# Shaping a minibinder against a plasmid stabilization protein

The starting design is a helical minibinder of 92 residues. It lays its third, fourth and fifth helices against a mostly helical surface of its target, a plasmid stabilization protein from Alphaproteobacteria. All structures and outcomes here are computed predictions, not laboratory measurements.

Target sequence: MARTTPAQKHTIERVMHEFKEGELEQRSGRRVTNPKQAIAIALREAGASNQETPEQNRSTFRRTRHKERETRAQASRADLYEEAKRRNIKGRSRMSRSELEQALNR

Starting binder: MSSEELSKLLESFEGVKEAKEKAEKAGYGEAWKIFLKFMDLNIPKEGKGKSKELIEDAAEEFAAIFDYWMKEASDEELKKFIEELKEEIKNQ

Backbone model:
């Protein structure tokens, strides 16, 4: 039984929020005003978050692997922050990823 | 696969079914119906290696999109979004 992962859901919510607020942009810098395009962007980014297969872009694959380490660190902090928020951990906004991880390991 | 069969398949997936029920309970049944039609037209249905699991994954991502709008948008914002999707359906 497949379910959207928390990371995919977070990505979808971010892109939809940016679209709703008029803040979602294409690579060209043009604002996205078409909901079909916004949905396509959200799905593509959610798929990239889930790492289906990166073989379609070999140069992007090499850059993606380097960025994936950085992006995973960013998404990991974002995930830890949301969990810390659910647990009402004080000072969570000032915590690094490592500090959040330690706080949540208990 | 016929349109009726695809719609039935989509609504059989646990996450889609939950999203439909939530929308109907909250009074967004008509909005959900339009969104489901958009989903039906835009989920990849083709490919001999394409599996039910891949269709389910896509459908659940669409359901998460609707869930965001239902939870985070004002009633006016949701109506606008749905009307825009309705126009996209007409243009297909």
């Amino acid at each position: 039984m497949a379910r959207t992962t928390p990371a995919q859901k977070h990505t979808i919510e971010r892109v939809m929020h940016e679209f709703k607020e008029g803040e979602l942009e294409q690579r060209s810098g043009r604002r996205v005003t078409n909901p079909k395009q916004a949905i396509a962007i959200a799905l593509r980014e959610a798929g990239a978050s889930n790492q289906e297969t990166p073989e379609q872009n070999r140069s992007t694959f090499r850059r993606t692997r380097h960025k994936e380490r950085e992006t995973r660190a960013q998404a990991s902090r974002a995930d830890l922050y949301e969990e810390a928020k659910r647990r009402n951990i004080k000072g969570r906004s000032r915590m690094s990823r490592s500090e959040l991880e330690q706080a949540l390991n208990r | 696969m016929s349109s009726e069969e695809l719609s039935k398949l989509l609504e059989s997936f646990e996450g889609v079914k939950e999203a439909k029920e939530k929308a109907e309970k909250a009074g967004y049944g008509e909005a959900w119906k339009i969104f489901l039609k958009f989903m039906d037209l835009n989920i990849p249905k083709e490919g001999k290696g394409k599996s039910k699991e891949l269709i389910e994954d896509a459908a659940e991502e669409f359901a998460a999109i609707f869930d965001y709008w239902m939870k985070e948008a004002s009633d006016e914002e949701l109506k606008k979004f749905i009307e825009e999707l309705k126009e996209e359906i007409k243009n297909q």

At the centre, the binder's Phe62, Ile65, Trp69 and Phe81 cover a hydrophobic patch formed by the target's Ile12, Met16, Phe19, Pro35, Ile39 and Leu43. Polar and charged target residues, including His17, Lys20, Asn34 and Lys36, border it. Each candidate alters the current lead, meaning the best binder so far, and is compared with it.

## 1. p.Glu18Trp/p.Phe38Ile/p.Glu56Phe/p.Glu77Asp

Do these four changes improve binding over the starting design? No, predicted binding declines sharply.

In the starting binder, Phe38 rests on the target's Lys36 and Ile39, and Glu77 forms a salt bridge with target Lys20. Binder Glu18 and Glu56 only graze the target's N-terminus. The candidate cannot be placed reliably on the target, so there are no new contacts to inspect and no single change to blame.

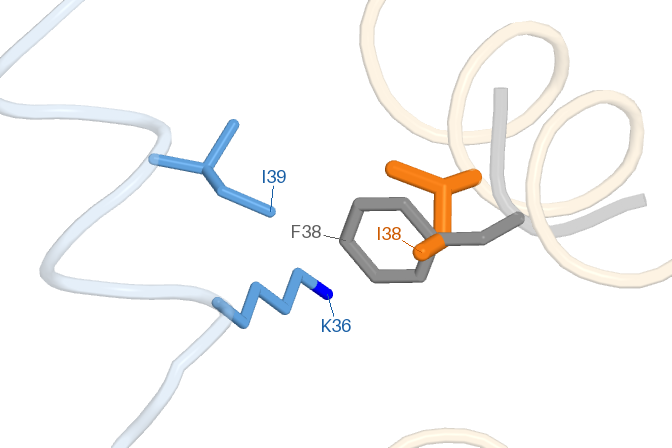
The p.Phe38Ile change, overlaid on the earlier pose, with the old side chain in gray, the new one in orange and target Lys36 and Ile39 in blue. Dashes in these pictures mark polar contacts in a single prediction; the text goes by what most predictions agree on, which may be fewer bonds.

## 2. p.Glu88Asp

Does p.Glu88Asp favour or disfavour binding? It is predicted to do neither, and the starting design remains the current lead.

On binder helix 5, Glu88 hydrogen-bonds to target Asn34 and leans on target Lys36. The shorter aspartate gives up that hydrogen bond but makes a salt bridge with the lysine. Another bridge appears between binder Glu56 and target Arg3. The gains and losses seem to balance.

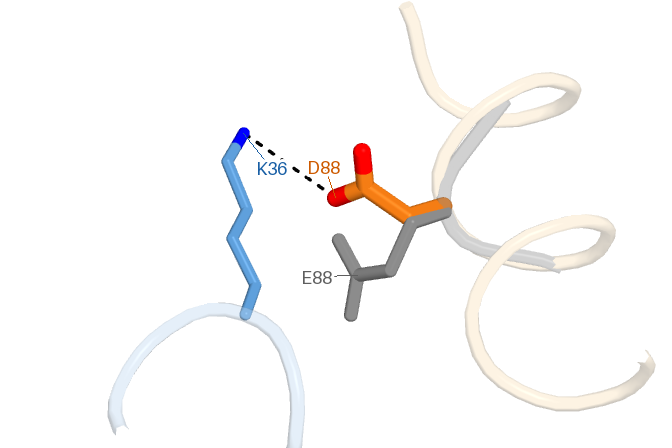
The p.Glu88Asp change beside target Lys36, with the old binder overlaid on the new pose.

## 3. p.Ala64Tyr

With p.Ala64Tyr, does the design bind better or worse than the current lead? Better, according to the prediction, and this candidate becomes the current lead.

Ala64, on binder helix 4, hardly reaches target Ile12. Tyrosine lies against both Ile12 and Lys9 of the target, and its ring probably helps by covering more nonpolar surface. Other contacts appear too, including a hydrogen bond from binder Glu61 to target Thr4.

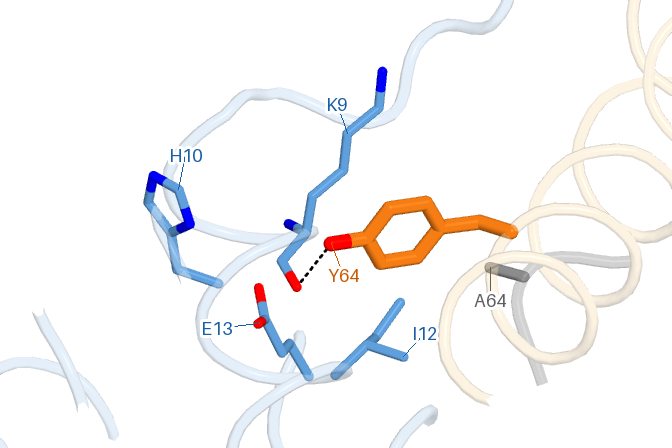
The p.Ala64Tyr change with target Lys9, His10, Ile12 and Glu13.

## 4. p.Phe38Gly/p.Phe62Leu/p.Tyr68Glu/p.Glu84Asp

Does this combination bind more strongly than the current lead? No, modelled binding is far weaker, and the changes are dropped.

Three aromatic rings disappear at once. Among them is binder Tyr68, which spans the target's Glu13, Met16, His17 and Lys20 and hydrogen-bonds to the histidine. Losing so much packing is a plausible cause, though no dependable pose emerges and the four effects cannot be separated.

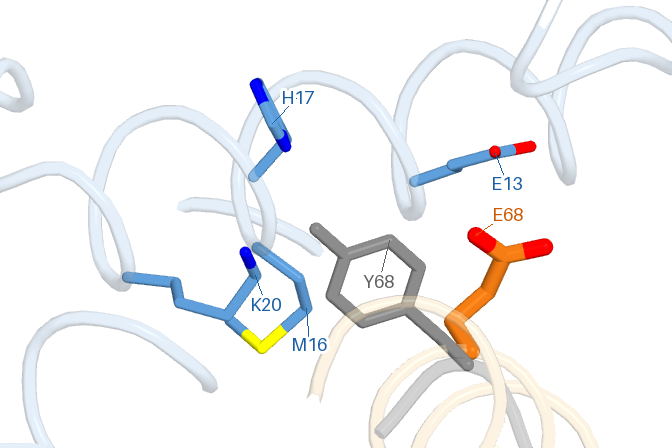
The p.Tyr68Glu change, overlaid on the earlier pose, with target Glu13, Met16, His17 and Lys20.

## 5. p.Pro44Thr/p.Glu60Met/p.Tyr64Asp/p.Glu77Trp

Do these changes help or hinder binding? They are predicted to hinder it severely, so the current lead stays.

The candidate removes the binder's ring at position 64 and the acid that pairs with target Lys20. It also replaces binder Pro44, which touches target Asn50, and binder Glu60, which hydrogen-bonds to the backbone of target Ala2. Any of these losses could matter, and no trustworthy complex shows what takes their place.

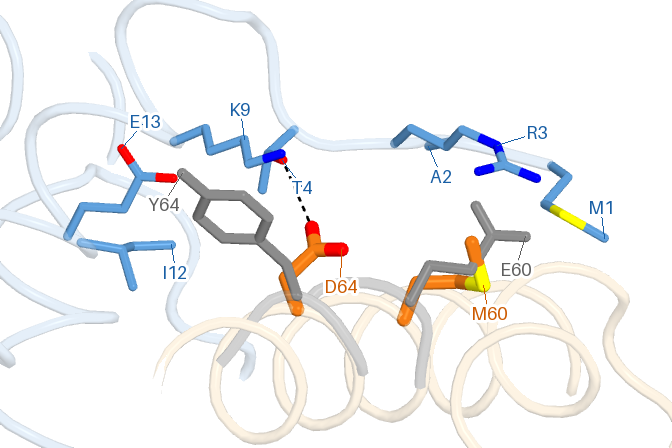
The p.Tyr64Asp/p.Glu60Met changes near target Ala2, Arg3, Lys9 and Ile12.

## 6. p.Pro44Tyr/p.Tyr68Trp/p.Ala73Tyr/p.Leu85Trp

Is binding better or worse with these four aromatic substitutions? Much worse in the prediction, and none is kept.

Every side chain grows, including binder Tyr68, already fitted against target His17, and binder Leu85, already touching target Pro35. Crowding may be the problem, but the candidate's placement is too uncertain to tell.

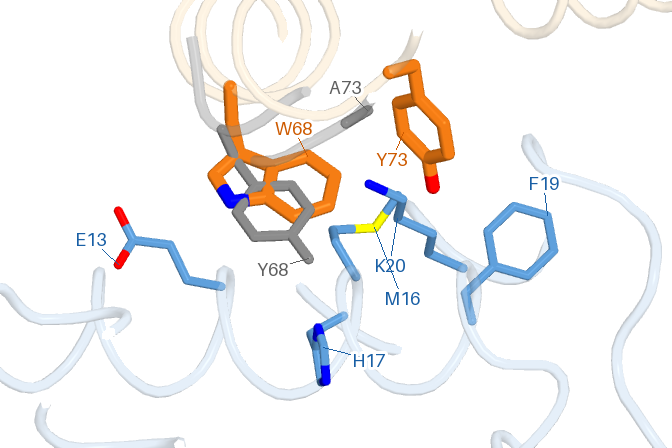
The p.Tyr68Trp/p.Ala73Tyr changes with target Glu13, Met16, His17, Phe19 and Lys20.

## 7. p.Ala73Leu

Does p.Ala73Leu improve on the current lead? No, predicted binding declines, and alanine stays.

Ala73 sits in the loop between binder helices 4 and 5, just brushing target Lys20. Leucine makes fuller contact with that lysine, but its neighbours rearrange. Binder Tyr68 loses its hydrogen bond to target His17 and its contact with target Lys20, while binder Trp69 trades the target's Phe19 for Pro35 and Ile39. The added bulk apparently disturbs more useful packing than it creates.

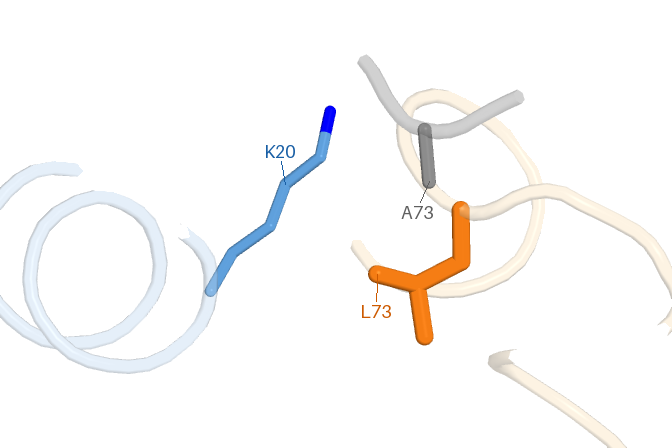
The p.Ala73Leu change beside target Lys20.

## 8. p.Glu84Phe

Is p.Glu84Phe favourable or unfavourable for binding? It is computed to be strongly unfavourable and is set aside.

Glu84, on binder helix 5, rests against target Pro35. Aromatic rings often stack well on proline, yet this candidate has no convincing bound position. The ring may be too bulky, or the negative charge may matter near target Lys36. The contacts alone do not settle it.

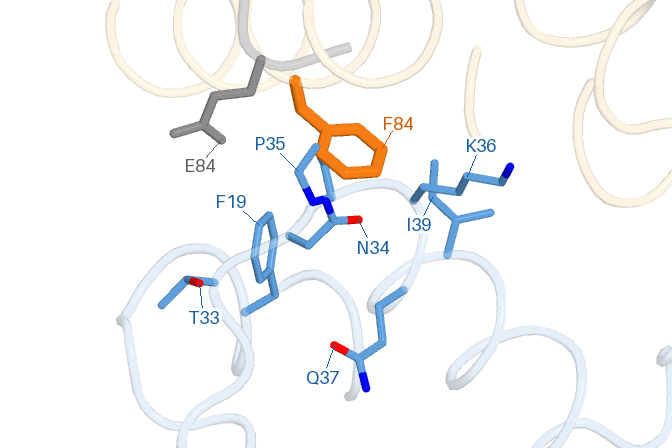
The p.Glu84Phe change, overlaid on the earlier pose, near target Phe19, Asn34, Pro35 and Lys36.

## 9. p.Ala73Lys

Does the binder fare better or worse with p.Ala73Lys? Its expected binding is far worse, leaving the current lead in place.

A long, positive side chain replaces a small one next to target Lys20, and no reliable pose results. Charge repulsion may compound the size problem that leucine suggests at this position.

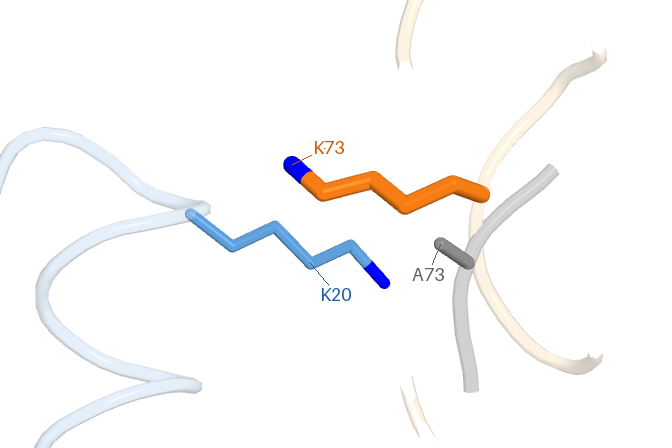
The p.Ala73Lys change beside target Lys20.

## 10. p.Asn42Tyr/p.Glu61Ile/p.Tyr64Ala/p.Glu77Asp

Does this set of changes strengthen binding? Yes, predicted binding improves, and all four pass into the current lead.

On binder helix 3, Asn42 makes only glancing contact, whereas tyrosine settles against the target's Lys36 and Leu43. On helix 4, Ile61 exchanges the glutamate's hydrogen bond to target Thr4 for contact with target Ile12 and Leu43, a natural setting for a branched hydrocarbon.

The other changes give something up. Binder position 64 returns to alanine, keeping target Ile12 but losing Lys9, and binder Asp77 touches target Lys20 without the salt bridge. Better coverage of the hydrophobic patch probably outweighs these losses, although no change can take the credit alone.

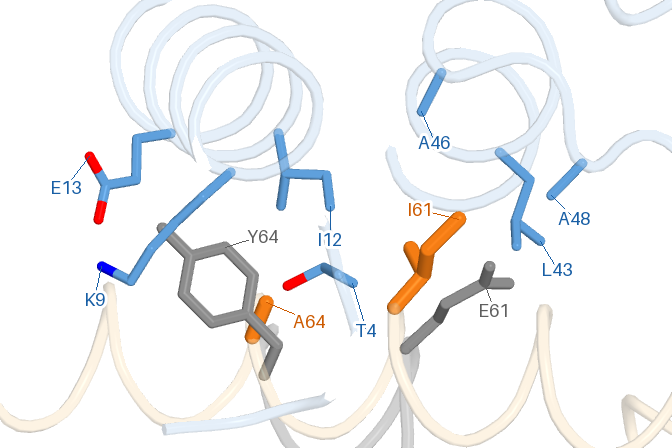
The p.Glu61Ile/p.Tyr64Ala changes near target Thr4, Lys9, Ile12 and Leu43.

## 11. p.Tyr42Phe/p.Glu46Lys/p.Lys50Val/p.Tyr68Ser

Do these substitutions work for or against binding? Heavily against it in the model, so they are discarded.

Binder Glu46 and Lys50 both touch target Asn50 before the changes. Phenylalanine preserves the ring at binder position 42, but serine is too small to reproduce binder Tyr68's reach from target Glu13 to Lys20. That loss is a reasonable suspect, though with four changes and no credible pose it remains an inference.

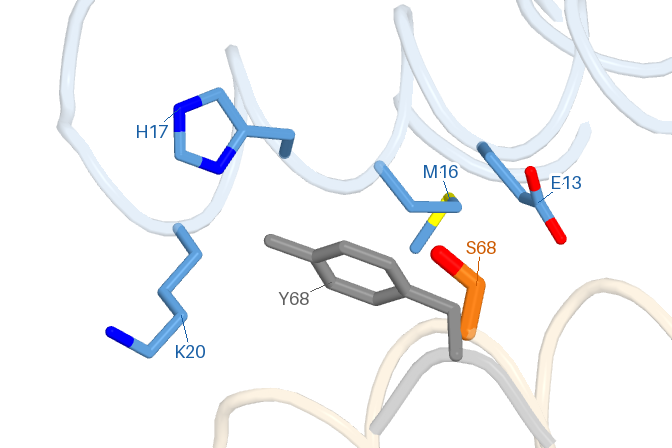
The p.Tyr68Ser change with target Glu13, Met16, His17 and Lys20.

## 12. p.Glu46Met/p.Leu54Ser/p.Ile61Lys/p.Ile65Trp

Does this candidate bind better or worse than the current lead? Far worse, by prediction, and it goes no further.

In the current lead, Ile61 meets the target's Ile12 and Leu43, while binder Ile65 meets target Met16 and Ile39. The changes bring a charge and a very large ring to this nonpolar centre. Either could disrupt it, but the complex is too uncertain to show how, or to clear the other two changes.

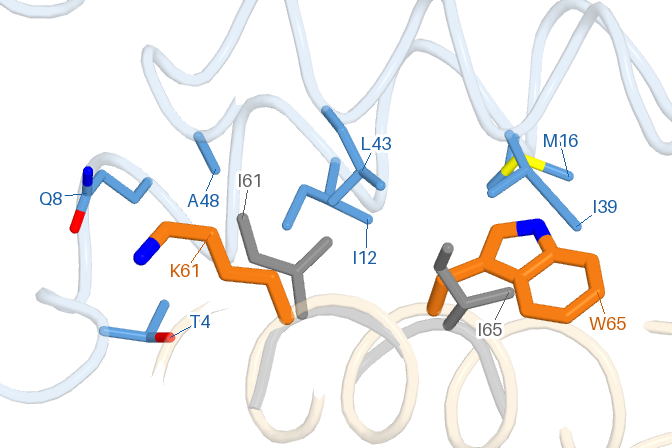
The p.Ile61Lys/p.Ile65Trp changes near target Ile12, Met16, Ile39 and Leu43.

## 13. p.Ile65His

Is binding improved by p.Ile65His alone? No, modelled binding falls steeply, and isoleucine is retained.

With histidine, the binder no longer finds a well-defined position on the target. A flat, polar ring is probably a poor substitute for an aliphatic side chain against target Met16 and Ile39. This single change shows that binder position 65 is sensitive in itself.

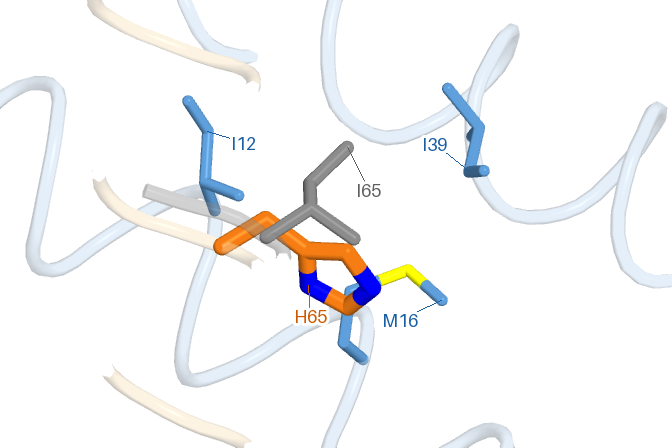
The p.Ile65His change with target Ile12, Met16 and Ile39.

## 14. p.Phe38Tyr

Does p.Phe38Tyr favour or disfavour binding? Neither, as far as the prediction shows, so the current lead is unchanged.

Phe38, on binder helix 3, contacts the target's Lys36 and Ile39. Tyrosine keeps only the isoleucine contact, which suggests that the hydroxyl is tolerated and the ring's contact with the lysine is dispensable.

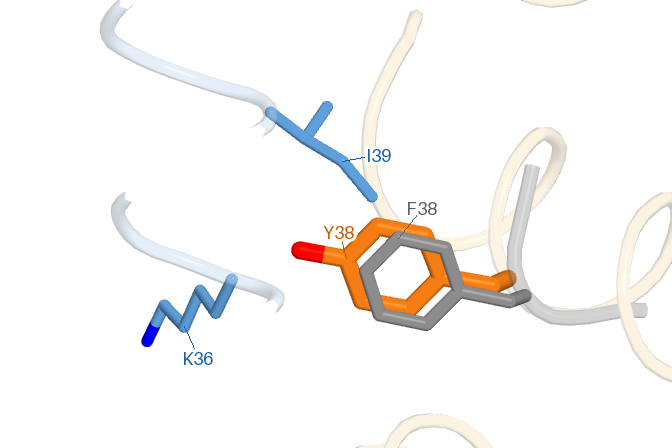
The p.Phe38Tyr change with target Lys36 and Ile39.

## 15. p.Phe38Glu

Does p.Phe38Glu leave the binder holding the target more or less tightly than the current lead does? Neither: predicted binding looks about equal, and phenylalanine stays.

Glutamate loses touch with target Ile39 but forms a salt bridge with target Lys36. Binder Tyr42 also gains hydrogen bonds to the target's Ala48 and Asn50. These polar interactions seem to compensate for the missing ring, so quite different chemistries can serve at this site.

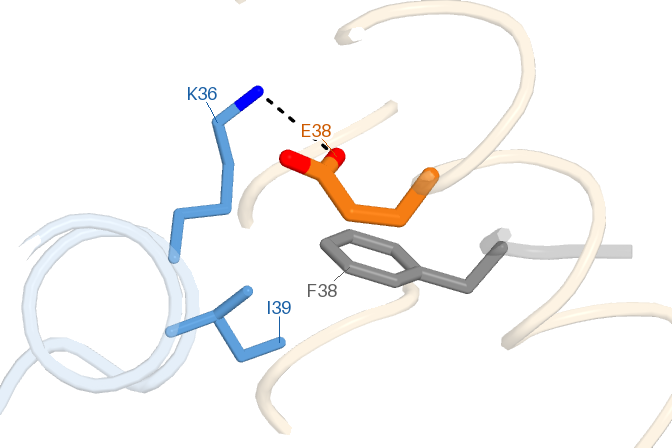
The p.Phe38Glu change with target Lys36 and Ile39.

## 16. p.Gly47Tyr

Does p.Gly47Tyr improve binding over the current lead? Yes, computed binding improves, and the change is kept.

Gly47, on binder helix 3, has no lasting contact with the target. Tyrosine reaches target Leu43 and Asn50 and hydrogen-bonds to the backbone of target Ala48, which binder Leu54 now touches too. A ring with a polar tip plausibly suits this spot, where the hydrophobic patch meets a loop. The gain comes despite binder Lys45 moving close to the like-charged target Lys36.

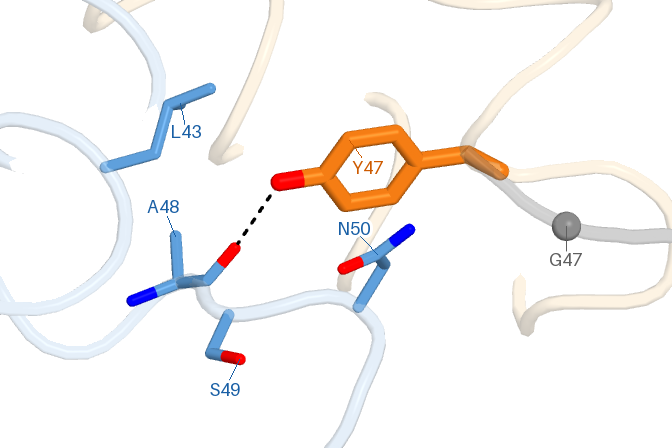
The p.Gly47Tyr change with target Leu43, Ala48, Ser49 and Asn50.

## What this target wants from a binder

The best design overall is candidate 16, which is predicted to bind far better than the start. It differs from the start by p.Asn42Tyr/p.Gly47Tyr/p.Glu61Ile/p.Glu77Asp.

Final binder: MSSEELSKLLESFEGVKEAKEKAEKAGYGEAWKIFLKFMDLYIPKEYKGKSKELIEDAAEIFAAIFDYWMKEASDEDLKKFIEELKEEIKNQ

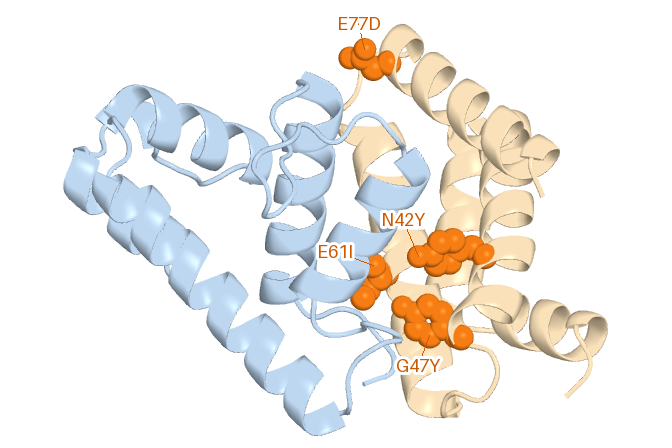
The whole final complex, with the target in pale blue, the binder in pale orange and side chains that differ from the start as orange spheres.

The predictions favour a nonpolar centre on binder helix 4, with isoleucines at 61 and 65 covering the target's Ile12, Met16, Ile39 and Leu43. Beside them, binder Tyr68 supplies a broad ring and a hydrogen bond to target His17. Every candidate replacing it fares far worse, though always with other changes present. Binder Trp69 and Phe81 cover target Phe19 but are never varied.

At the edge, the predictions favour tyrosines that extend the contact. Binder Tyr47 helps by itself, and Tyr42 belongs to a successful combination. Tyr64 also helps alone, although the best design does without it. There is some freedom around target Lys36, where binder position 38 accepts phenylalanine, tyrosine or glutamate, and position 88 accepts either acid.

The predictions argue against histidine at binder position 65, phenylalanine in place of Glu84, and larger or positive side chains in place of Ala73. More tentatively, they discourage lysine at 61, tryptophan at 65 and any replacement of Tyr68.